Scientist: A leucine on a loop of our target, glutathione peroxidase, meets side chains from both CDR1 and CDR3 of the starting nanobody.

The target sequence is MSSDVPESFYDLKPLDKKSQQFDFHQLEGKVVLVVNVASKCGFTPQYKGLEELYKTYHDQGLEILGFPCNQFGRQEPGTDEEIASFCTLNYGVTFPVLKKIDVNGDHADPVYKFLKSKKAGILGFRGIKWNFEKFIIDKQGNVFQRYSSMSTPETLDADIAKLLA

The starting binder is QVQLVESGGGLVQAGGSLRLSCAASGFTSSIIAMAWFRRAPGKEREFVAAIIMVGDNTFYTDSVKGRFTISRDHAKNTVSLQMNSLRPEDTAVYYCAAEALVKTTGKVKRYWGQGTRVTVSA

Co-folded model of the target and the binder:
């Protein structure tokens, strides 16, 4: 196992769009939804549903983190600033969209190495298979569930509500 | 009623080829992936090959890569496994699997076929 992947979700420190550390210790006690995103994907309209979840649950303790990724059909080629502007201008996104990363391969961001180690996806595969896969992390930092690209954000509502109760 | 029906199994000599087929019927949910697994005598069921419906992306276990090809008929819920350069260690019951999205929960359910036997003689 790589020594670069911490045992605790809260020890992760990915970069934000300004290349500054986003320290996951600030997420302690929150329900966290992590999603790999792209601006040129057929699933990009899911940003709207993600924003609706954010508006509904953020004040109750939900955080949503978007990780742009260009590994699936090269559908996120822009700079971090261009990506953030796209999200705000086209979908009114107010949740954090962090620095573009790899989610698969030797150079995958430690966040995704951690998430993949905790939950298998489609057919038991641990690798991320397309844009807009979703992970929900409970208030204790445990990965609760992984959802495929085809699971719309609206279908996560019941699990989020349950975990926030 | 949901069904996965495999066909194409049989006896073949080492070095030969077989084509397995799996027809899916009765699904009301969207199938998002189809796969082949196999179980050799006394062994656990193991992954062989998969196709993900988004983008028709394919995946293979290392031991079959370059010899087996998974494909699907876009007009039908049918997946095929072309098995070339067969070896005695490929002898197994081959199972079709499908995963379908439960739209109300966003979760995935896996379904299994009955299996088709492949025997590769030396």
């Amino acid at each position: 196992m790589s020594s670069d992947v911490p045992e605790s979700f809260y020890d992760l420190k990915p970069l934000d769009k300004k290349s500054q550390q986003f320290d996951f210790h600030q997420l302690e006690g929150k329900v966290v939804l992590v999603v790999n995103v792209a601006s040129k994907c057929g699933f990009t309209p899911q940003y709207k549903g993600l924003e609706e979840l954010y508006k509904t649950y953020h004040d109750q303790g939900l955080e949503i983190l978007g990780f742009p990724c260009n590994q699936f059909g090269r559908q996120e080629p822009g700079t971090d600033e261009e990506i953030a502007s796209f999200c705000t201008l086209n979908y009114g996104v107010t949740f954090p969209v962090l620095k573009k990363i790899d989610v698969n391969g030797d150079h995958a961001d430690p966040v995704y190495k951690f998430l993949k180690s905790k939950k298998a996806g489609i057919l038991g595969f641990r690798g991320i298979k397309w844009n807009f896969e979703k992970f929900i992390i409970d208030k204790q930092g445990n990965v609760f569930q992984r959802y495929s690209s085809m699971s719309t954000p609206e279908t996560l509502d019941a699990d989020i509500a349950k975990l926030l109760a | 009623q949901v069904q996965l029906v495999e066909s194409g199994g049989g006896l073949v000599q080492a070095g030969g080829s077989l084509r397995l087929s799996c027809a899916a019927s009765g699904f009301t949910s969207s199938i998002i992936a189809m796969a082949w697994f196999r179980r050799a005598p006394g062994k656990e069921r193991e992954f062989v090959a998969a196709i993900i419906m988004v983008g028709d992306n394919t995946f293979y276990t290392d031991s079959v890569k370059g010899r087996f090809t998974i494909s699907r008929d876009h007009a039908k819920n049918t997946v095929s496994l072309q098995m070339n350069s067969l070896r005695p260690e490929d002898t197994a019951v081959y199972y079709c699997a499908a995963e379908a999205l439960v739209k109300t929960t966003g979760k995935v359910k896996r379904y299994w076929g009955q299996g088709t036997r492949v025997t590769v003689s030396a």

Colleague: That is target L123, with numbering sequential along each chain and no antibody scheme. Every structure and every gain or loss of binding here comes from computation, with no measurement to confirm it.

Scientist: The first trial is F59Y, in the binder's CDR2. What happens?

Colleague: The modelled interaction gets stronger, and Y59 is carried forward. Both rings lie against target K129. Tyrosine adds a hydroxyl that may suit the polar surroundings of a lysine, though no new hydrogen bond appears.

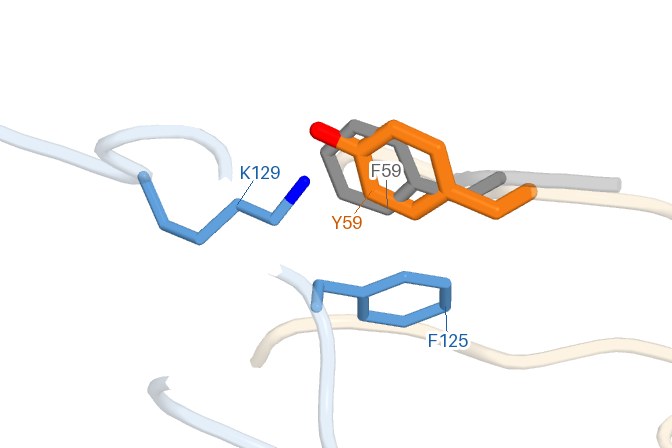
F59Y is shown near target F125 and K129, with the old side chain gray, the new one orange and target residues blue. Dashes in these pictures mark polar contacts in a single prediction; a bond that most other predictions lack is treated as absent in the text.

Scientist: What about V108T in CDR3?

Colleague: It is predicted to bind better and joins the running best. Valine has no steady target contact, while the similarly shaped but more polar threonine grazes target I122. Binder V54 also loses contact with target M150, so the contacts don't readily explain the gain.

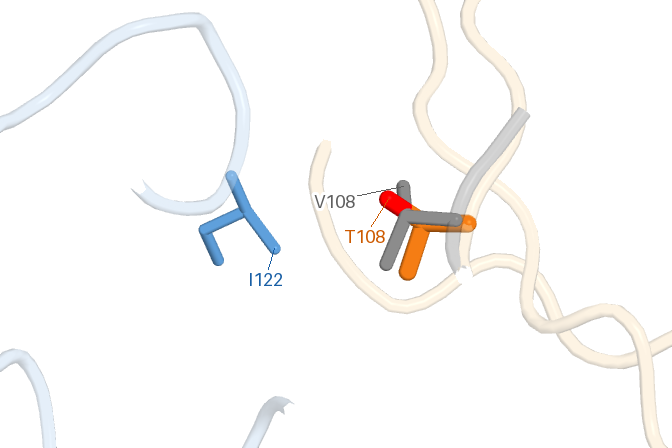
V108T is shown with target I122.

Scientist: And I32V in CDR1, together with V54A and Y59F in CDR2?

Colleague: The calculation favors the set, so all three are kept. The smaller V32 still meets target I122 and M150, and F59 stays against target K129. A54 contacts target F43 and W130, where valine reaches only W130. Binder N57 gains contact with W130 and a hydrogen bond to the K129 backbone. Smaller side chains may let the loops settle closer, but this trial cannot assign the credit.

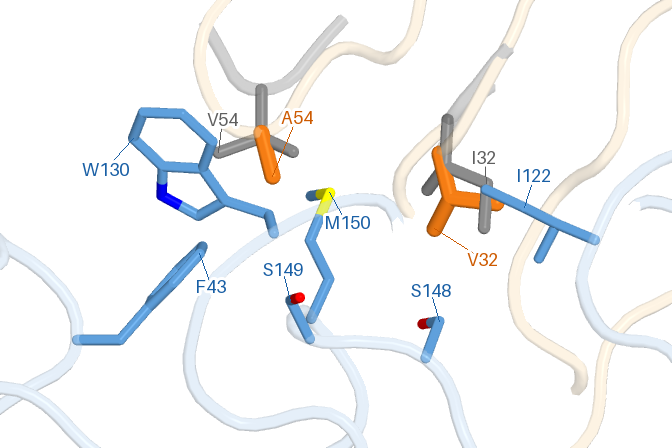
I32V and V54A are shown among target F43, I122, W130 and M150.

Scientist: How do I52E and A54L fare in CDR2?

Colleague: The modelled interaction gets much weaker, and neither is kept. In the running best, I52 rests against target I122 and K129, and A54 against target F43 and W130. The variant has no reliable pose. A partly buried charge or crowding at the aromatic rings could be responsible.

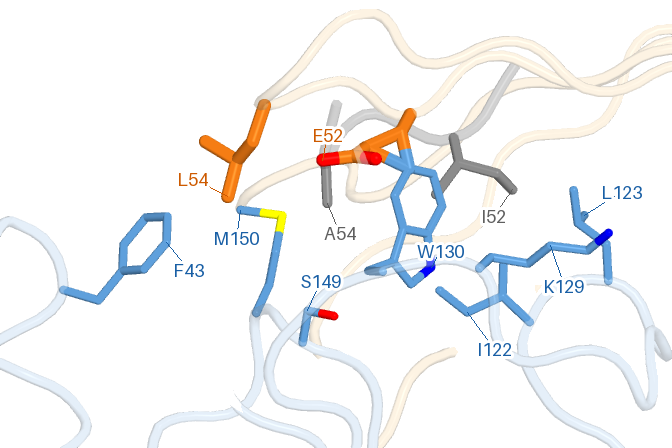
I52E and A54L are shown near target F43, I122, K129 and W130.

Scientist: Suppose F59W is paired with G106I in CDR3?

Colleague: That pair is strongly disfavored and is dropped. Beforehand, F59 contacts target K129, and the G106 backbone hydrogen-bonds to target S151. Afterward, the binder cannot be placed confidently. Both mutations add bulk, and either might disturb the fit.

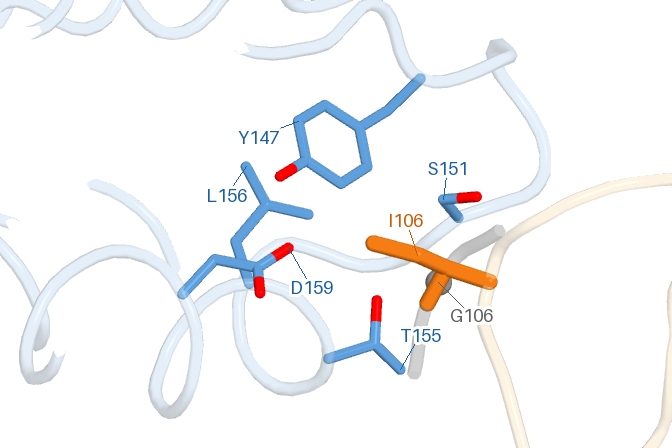
G106I is shown beside target Y147, S151 and T155.

Scientist: What does V32L do alone?

Colleague: It is predicted to bind much worse, so valine stays. Leucine still touches target I122 and M150, but binder A54 loses target F43, and binder N57 no longer rests on target W130. Leucine branches farther from the backbone, which may push the neighbouring CDR2 out of position.

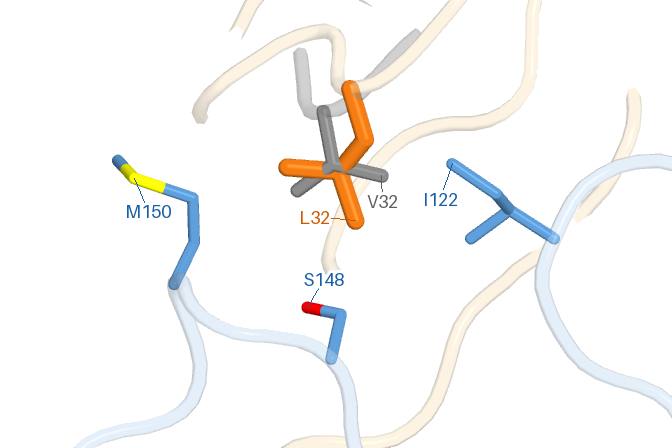
V32L is shown with target I122, S148 and M150.

Scientist: How about T105L with R110K, both in CDR3?

Colleague: Predicted binding is far worse, leaving the running best unchanged. T105 only brushes target Y147, T155 and D159, while R110 lies against target L123. The variant's pose is uncertain. Lysine keeps the charge but lacks arginine's flat guanidinium group, which might matter, although the new leucine could equally be the cause.

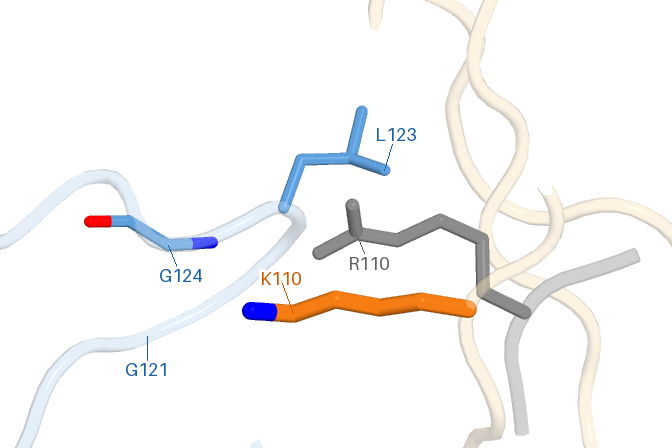
R110K is shown near target G121, L123 and G124.

Scientist: And A33V in CDR1 with E99I in CDR3?

Colleague: The calculation heavily disfavors them, and both are discarded. A33 and E99 each contact target L123, and E99 also hydrogen-bonds to its backbone and touches target I122. No dependable pose emerges for the variant. An isoleucine side chain cannot make that bond, and valine may crowd the leucine.

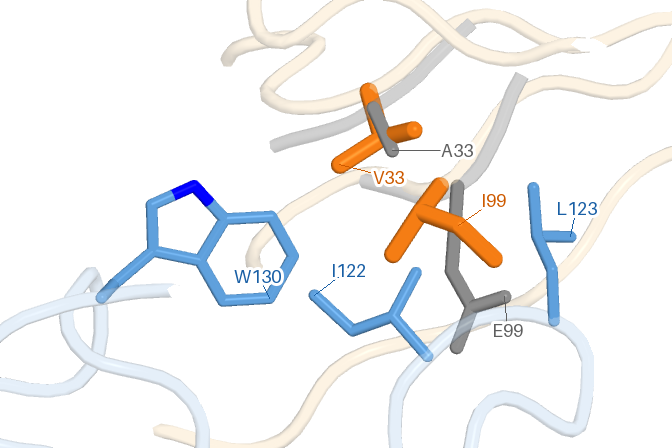
A33V and E99I are shown with target I122, L123 and W130.

Scientist: What follows from S30E and A35S in CDR1, plus I52Y?

Colleague: A much weaker modelled interaction, so none is retained. Originally S30 skims target M150, A35 meets target L123, and I52 meets target I122 and K129. The new contacts cannot be read with confidence. A hydroxyl beside the leucine or a large ring at binder position 52 could be costly, but the three effects are inseparable.

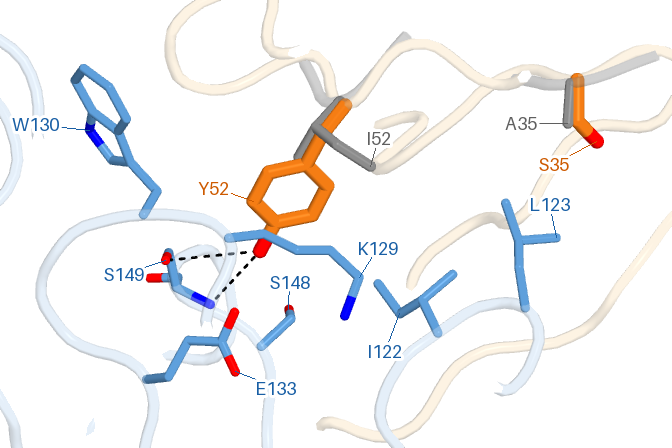
A35S and I52Y are shown among target I122, L123, K129 and W130.

Scientist: What if V32I restores the starting residue?

Colleague: The variant is predicted to bind worse, and V32 remains. Isoleucine keeps target M150 but loses target I122, despite its extra carbon. This suggests that valine contributes to the earlier triple mutation's gain, and that the spot suits a compact side chain branched near the backbone.

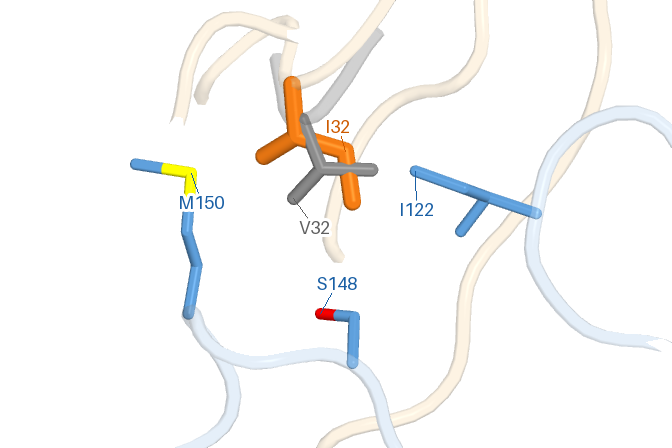
V32I is shown beside target I122, S148 and M150.

Scientist: What does the calculation make of K107L in CDR3?

Colleague: Predicted binding is about the same, and the running best keeps lysine. K107 contacts Q145 on a target strand and forms a salt bridge with D159 on a target helix. Leucine keeps Q145, gives up the bridge and gains target Y147. The new nonpolar contact may offset the lost charge pair.

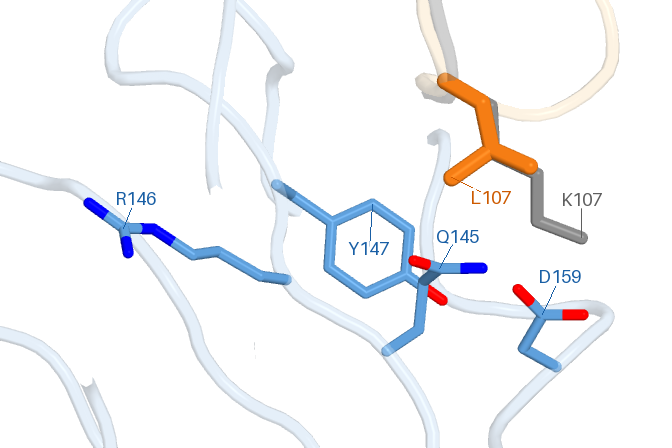
K107L is shown with target Q145, Y147 and D159.

Scientist: And E99K by itself?

Colleague: The modelled interaction gets far weaker, so glutamate stays. E99 lies against target I122 and L123 and accepts a hydrogen bond from the L123 backbone, whereas the lysine variant has no trustworthy pose. Lysine reverses the charge and cannot accept that bond, so it plausibly removes an anchor on this loop.

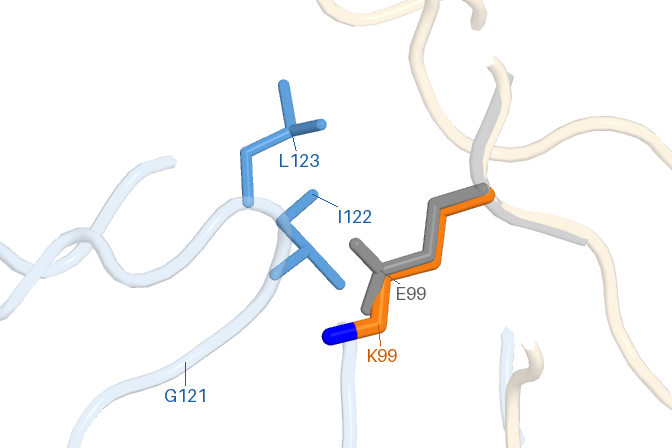
E99K is laid onto the earlier design's pose, near target G121, I122 and L123.

Scientist: How does G55P in CDR2 do?

Colleague: It leaves the modelled interaction essentially unchanged and is not adopted. Proline rests on target W130, which glycine hardly reaches, but binder A54 loses that same residue. Binder I52 meanwhile trades target I122 for F125. These exchanges seem to cancel.

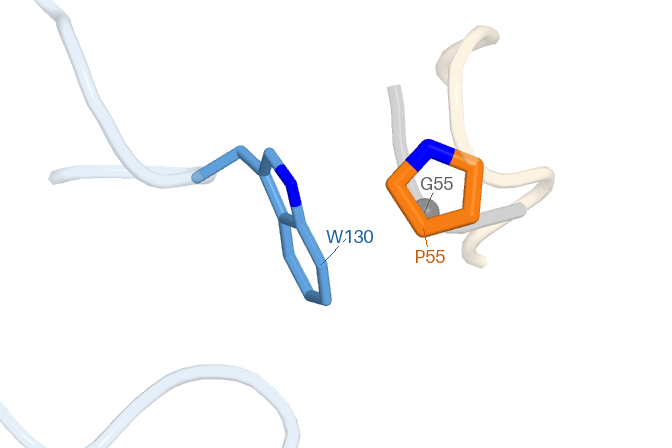
G55P is shown beside target W130.

Scientist: What about F59Y again, now with K107R?

Colleague: The pair is favored by the calculation and becomes the running best. Y59 keeps the contact with target K129, and R107 keeps both target Q145 and the salt bridge to target D159. Binder I52 gains target F125, while binder N57 loses its hydrogen bond to the K129 backbone. The first trial suggests that tyrosine helps, but arginine's share is unknown.

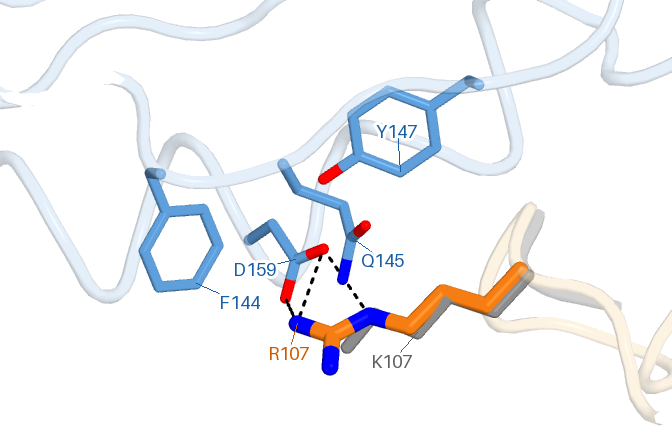
K107R is shown among target F144, Q145, Y147 and D159.

Scientist: How does V32L fare on this background?

Colleague: Again it is predicted to bind much worse and is set aside. Like valine, leucine meets target I122 and M150, yet binder A54 once more loses target F43. The repetition supports the idea that shape here affects how CDR2 sits.

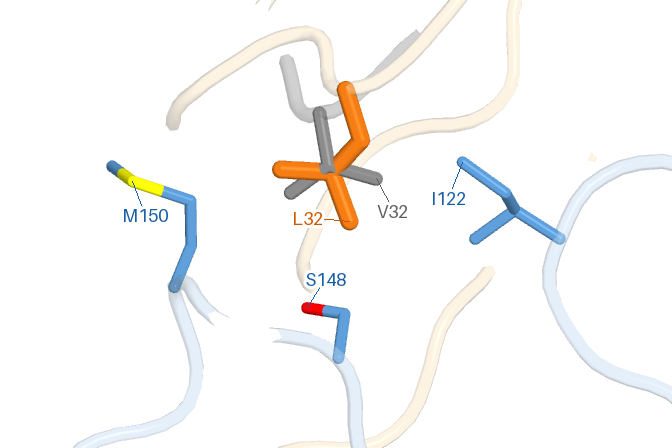
V32L is shown near target I122, S148 and M150.

Scientist: And G106W?

Colleague: That mutation is strongly disfavored, so glycine remains. Tryptophan reaches target T155, but the backbone hydrogen bond to target S151 disappears. Binder L101 also loses target M150, and binder I52 loses target F125. The large ring probably prevents the close approach that glycine allows.

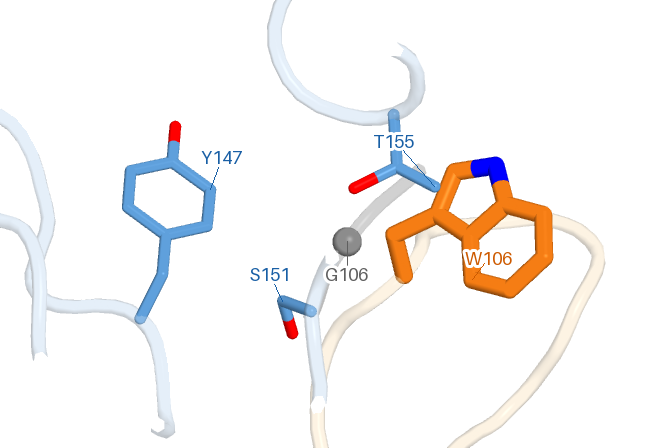
G106W is shown with target Y147, S151 and T155.

Scientist: What happens with S30I, V32M and E99W together?

Colleague: The modelled interaction weakens sharply, and none is carried forward. In the running best, S30 lightly touches target M150, V32 meets target I122 and M150, and E99 holds target I122 and L123. The variant cannot be positioned reliably. Losing glutamate's hydrogen bond or enlarging residue 32 would fit earlier trials, but neither is isolated here.

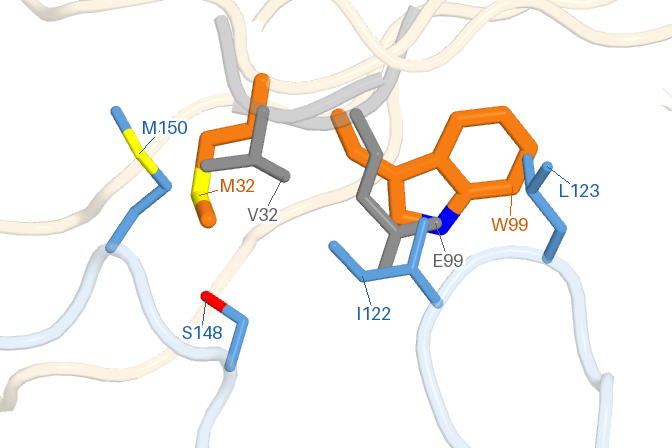
V32M and E99W are shown near target I122, L123 and M150.

Scientist: And R110E in CDR3?

Colleague: It is predicted to bind far worse, so arginine is retained. R110 lies against target L123, while the glutamate variant yields no convincing pose. Shorter and oppositely charged, glutamate may cover the leucine poorly or repel binder E99, which contacts the same residue.

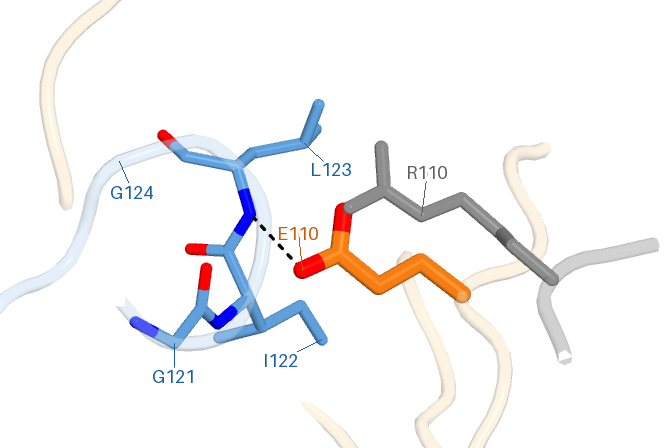
R110E is shown beside target G121, I122, L123 and G124.

Scientist: Which design ranks best overall?

Colleague: The one that differs from the start by I32V, V54A, F59Y, K107R and V108T. It is predicted to bind far better than the start, with a confidently modelled interface.

Its sequence is QVQLVESGGGLVQAGGSLRLSCAASGFTSSIVAMAWFRRAPGKEREFVAAIIMAGDNTYYTDSVKGRFTISRDHAKNTVSLQMNSLRPEDTAVYYCAAEALVKTTGRTKRYWGQGTRVTVSA

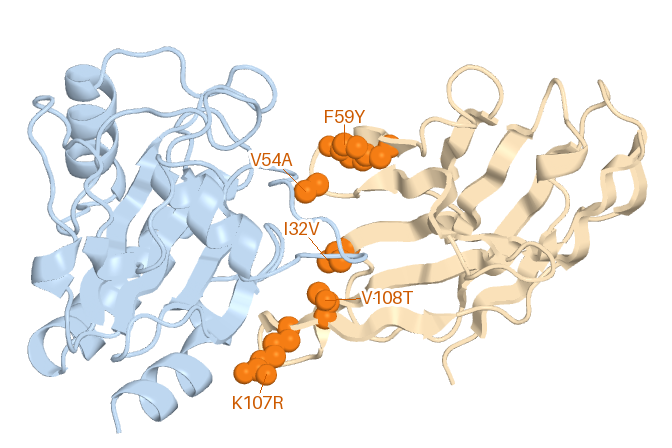
The whole final complex is shown with the target pale blue, the binder pale orange and side chains that differ from the start as orange spheres.

Scientist: So what does this target want from a binder?

Colleague: The predictions favor a close fit around the target's hydrophobic loop of I122, L123 and F125. Binder A33, A35, E99 and R110 surround L123, with the glutamate hydrogen-bonding to its backbone, while binder F47, A50 and I52 give F125 a nonpolar surface.

Nearby, they favor compact binder residues: valine at 32 against target I122 and M150, and glycine at 106 for the backbone bond to target S151. Alanine at 54 fits against target F43 and W130, though it is never tested alone. Tyrosine is preferred at 59, beside target K129. Binder position 107 is more tolerant, accepting a positive charge toward target D159 or a leucine against target Y147.

The clearest things to avoid in the binder are charge reversal at 99 or 110, leucine or, less severely, isoleucine at 32, and tryptophan at 106. Added bulk or polarity at 33, 35 and 52 also looks unfavorable in the predictions, but that evidence comes only from combined mutations.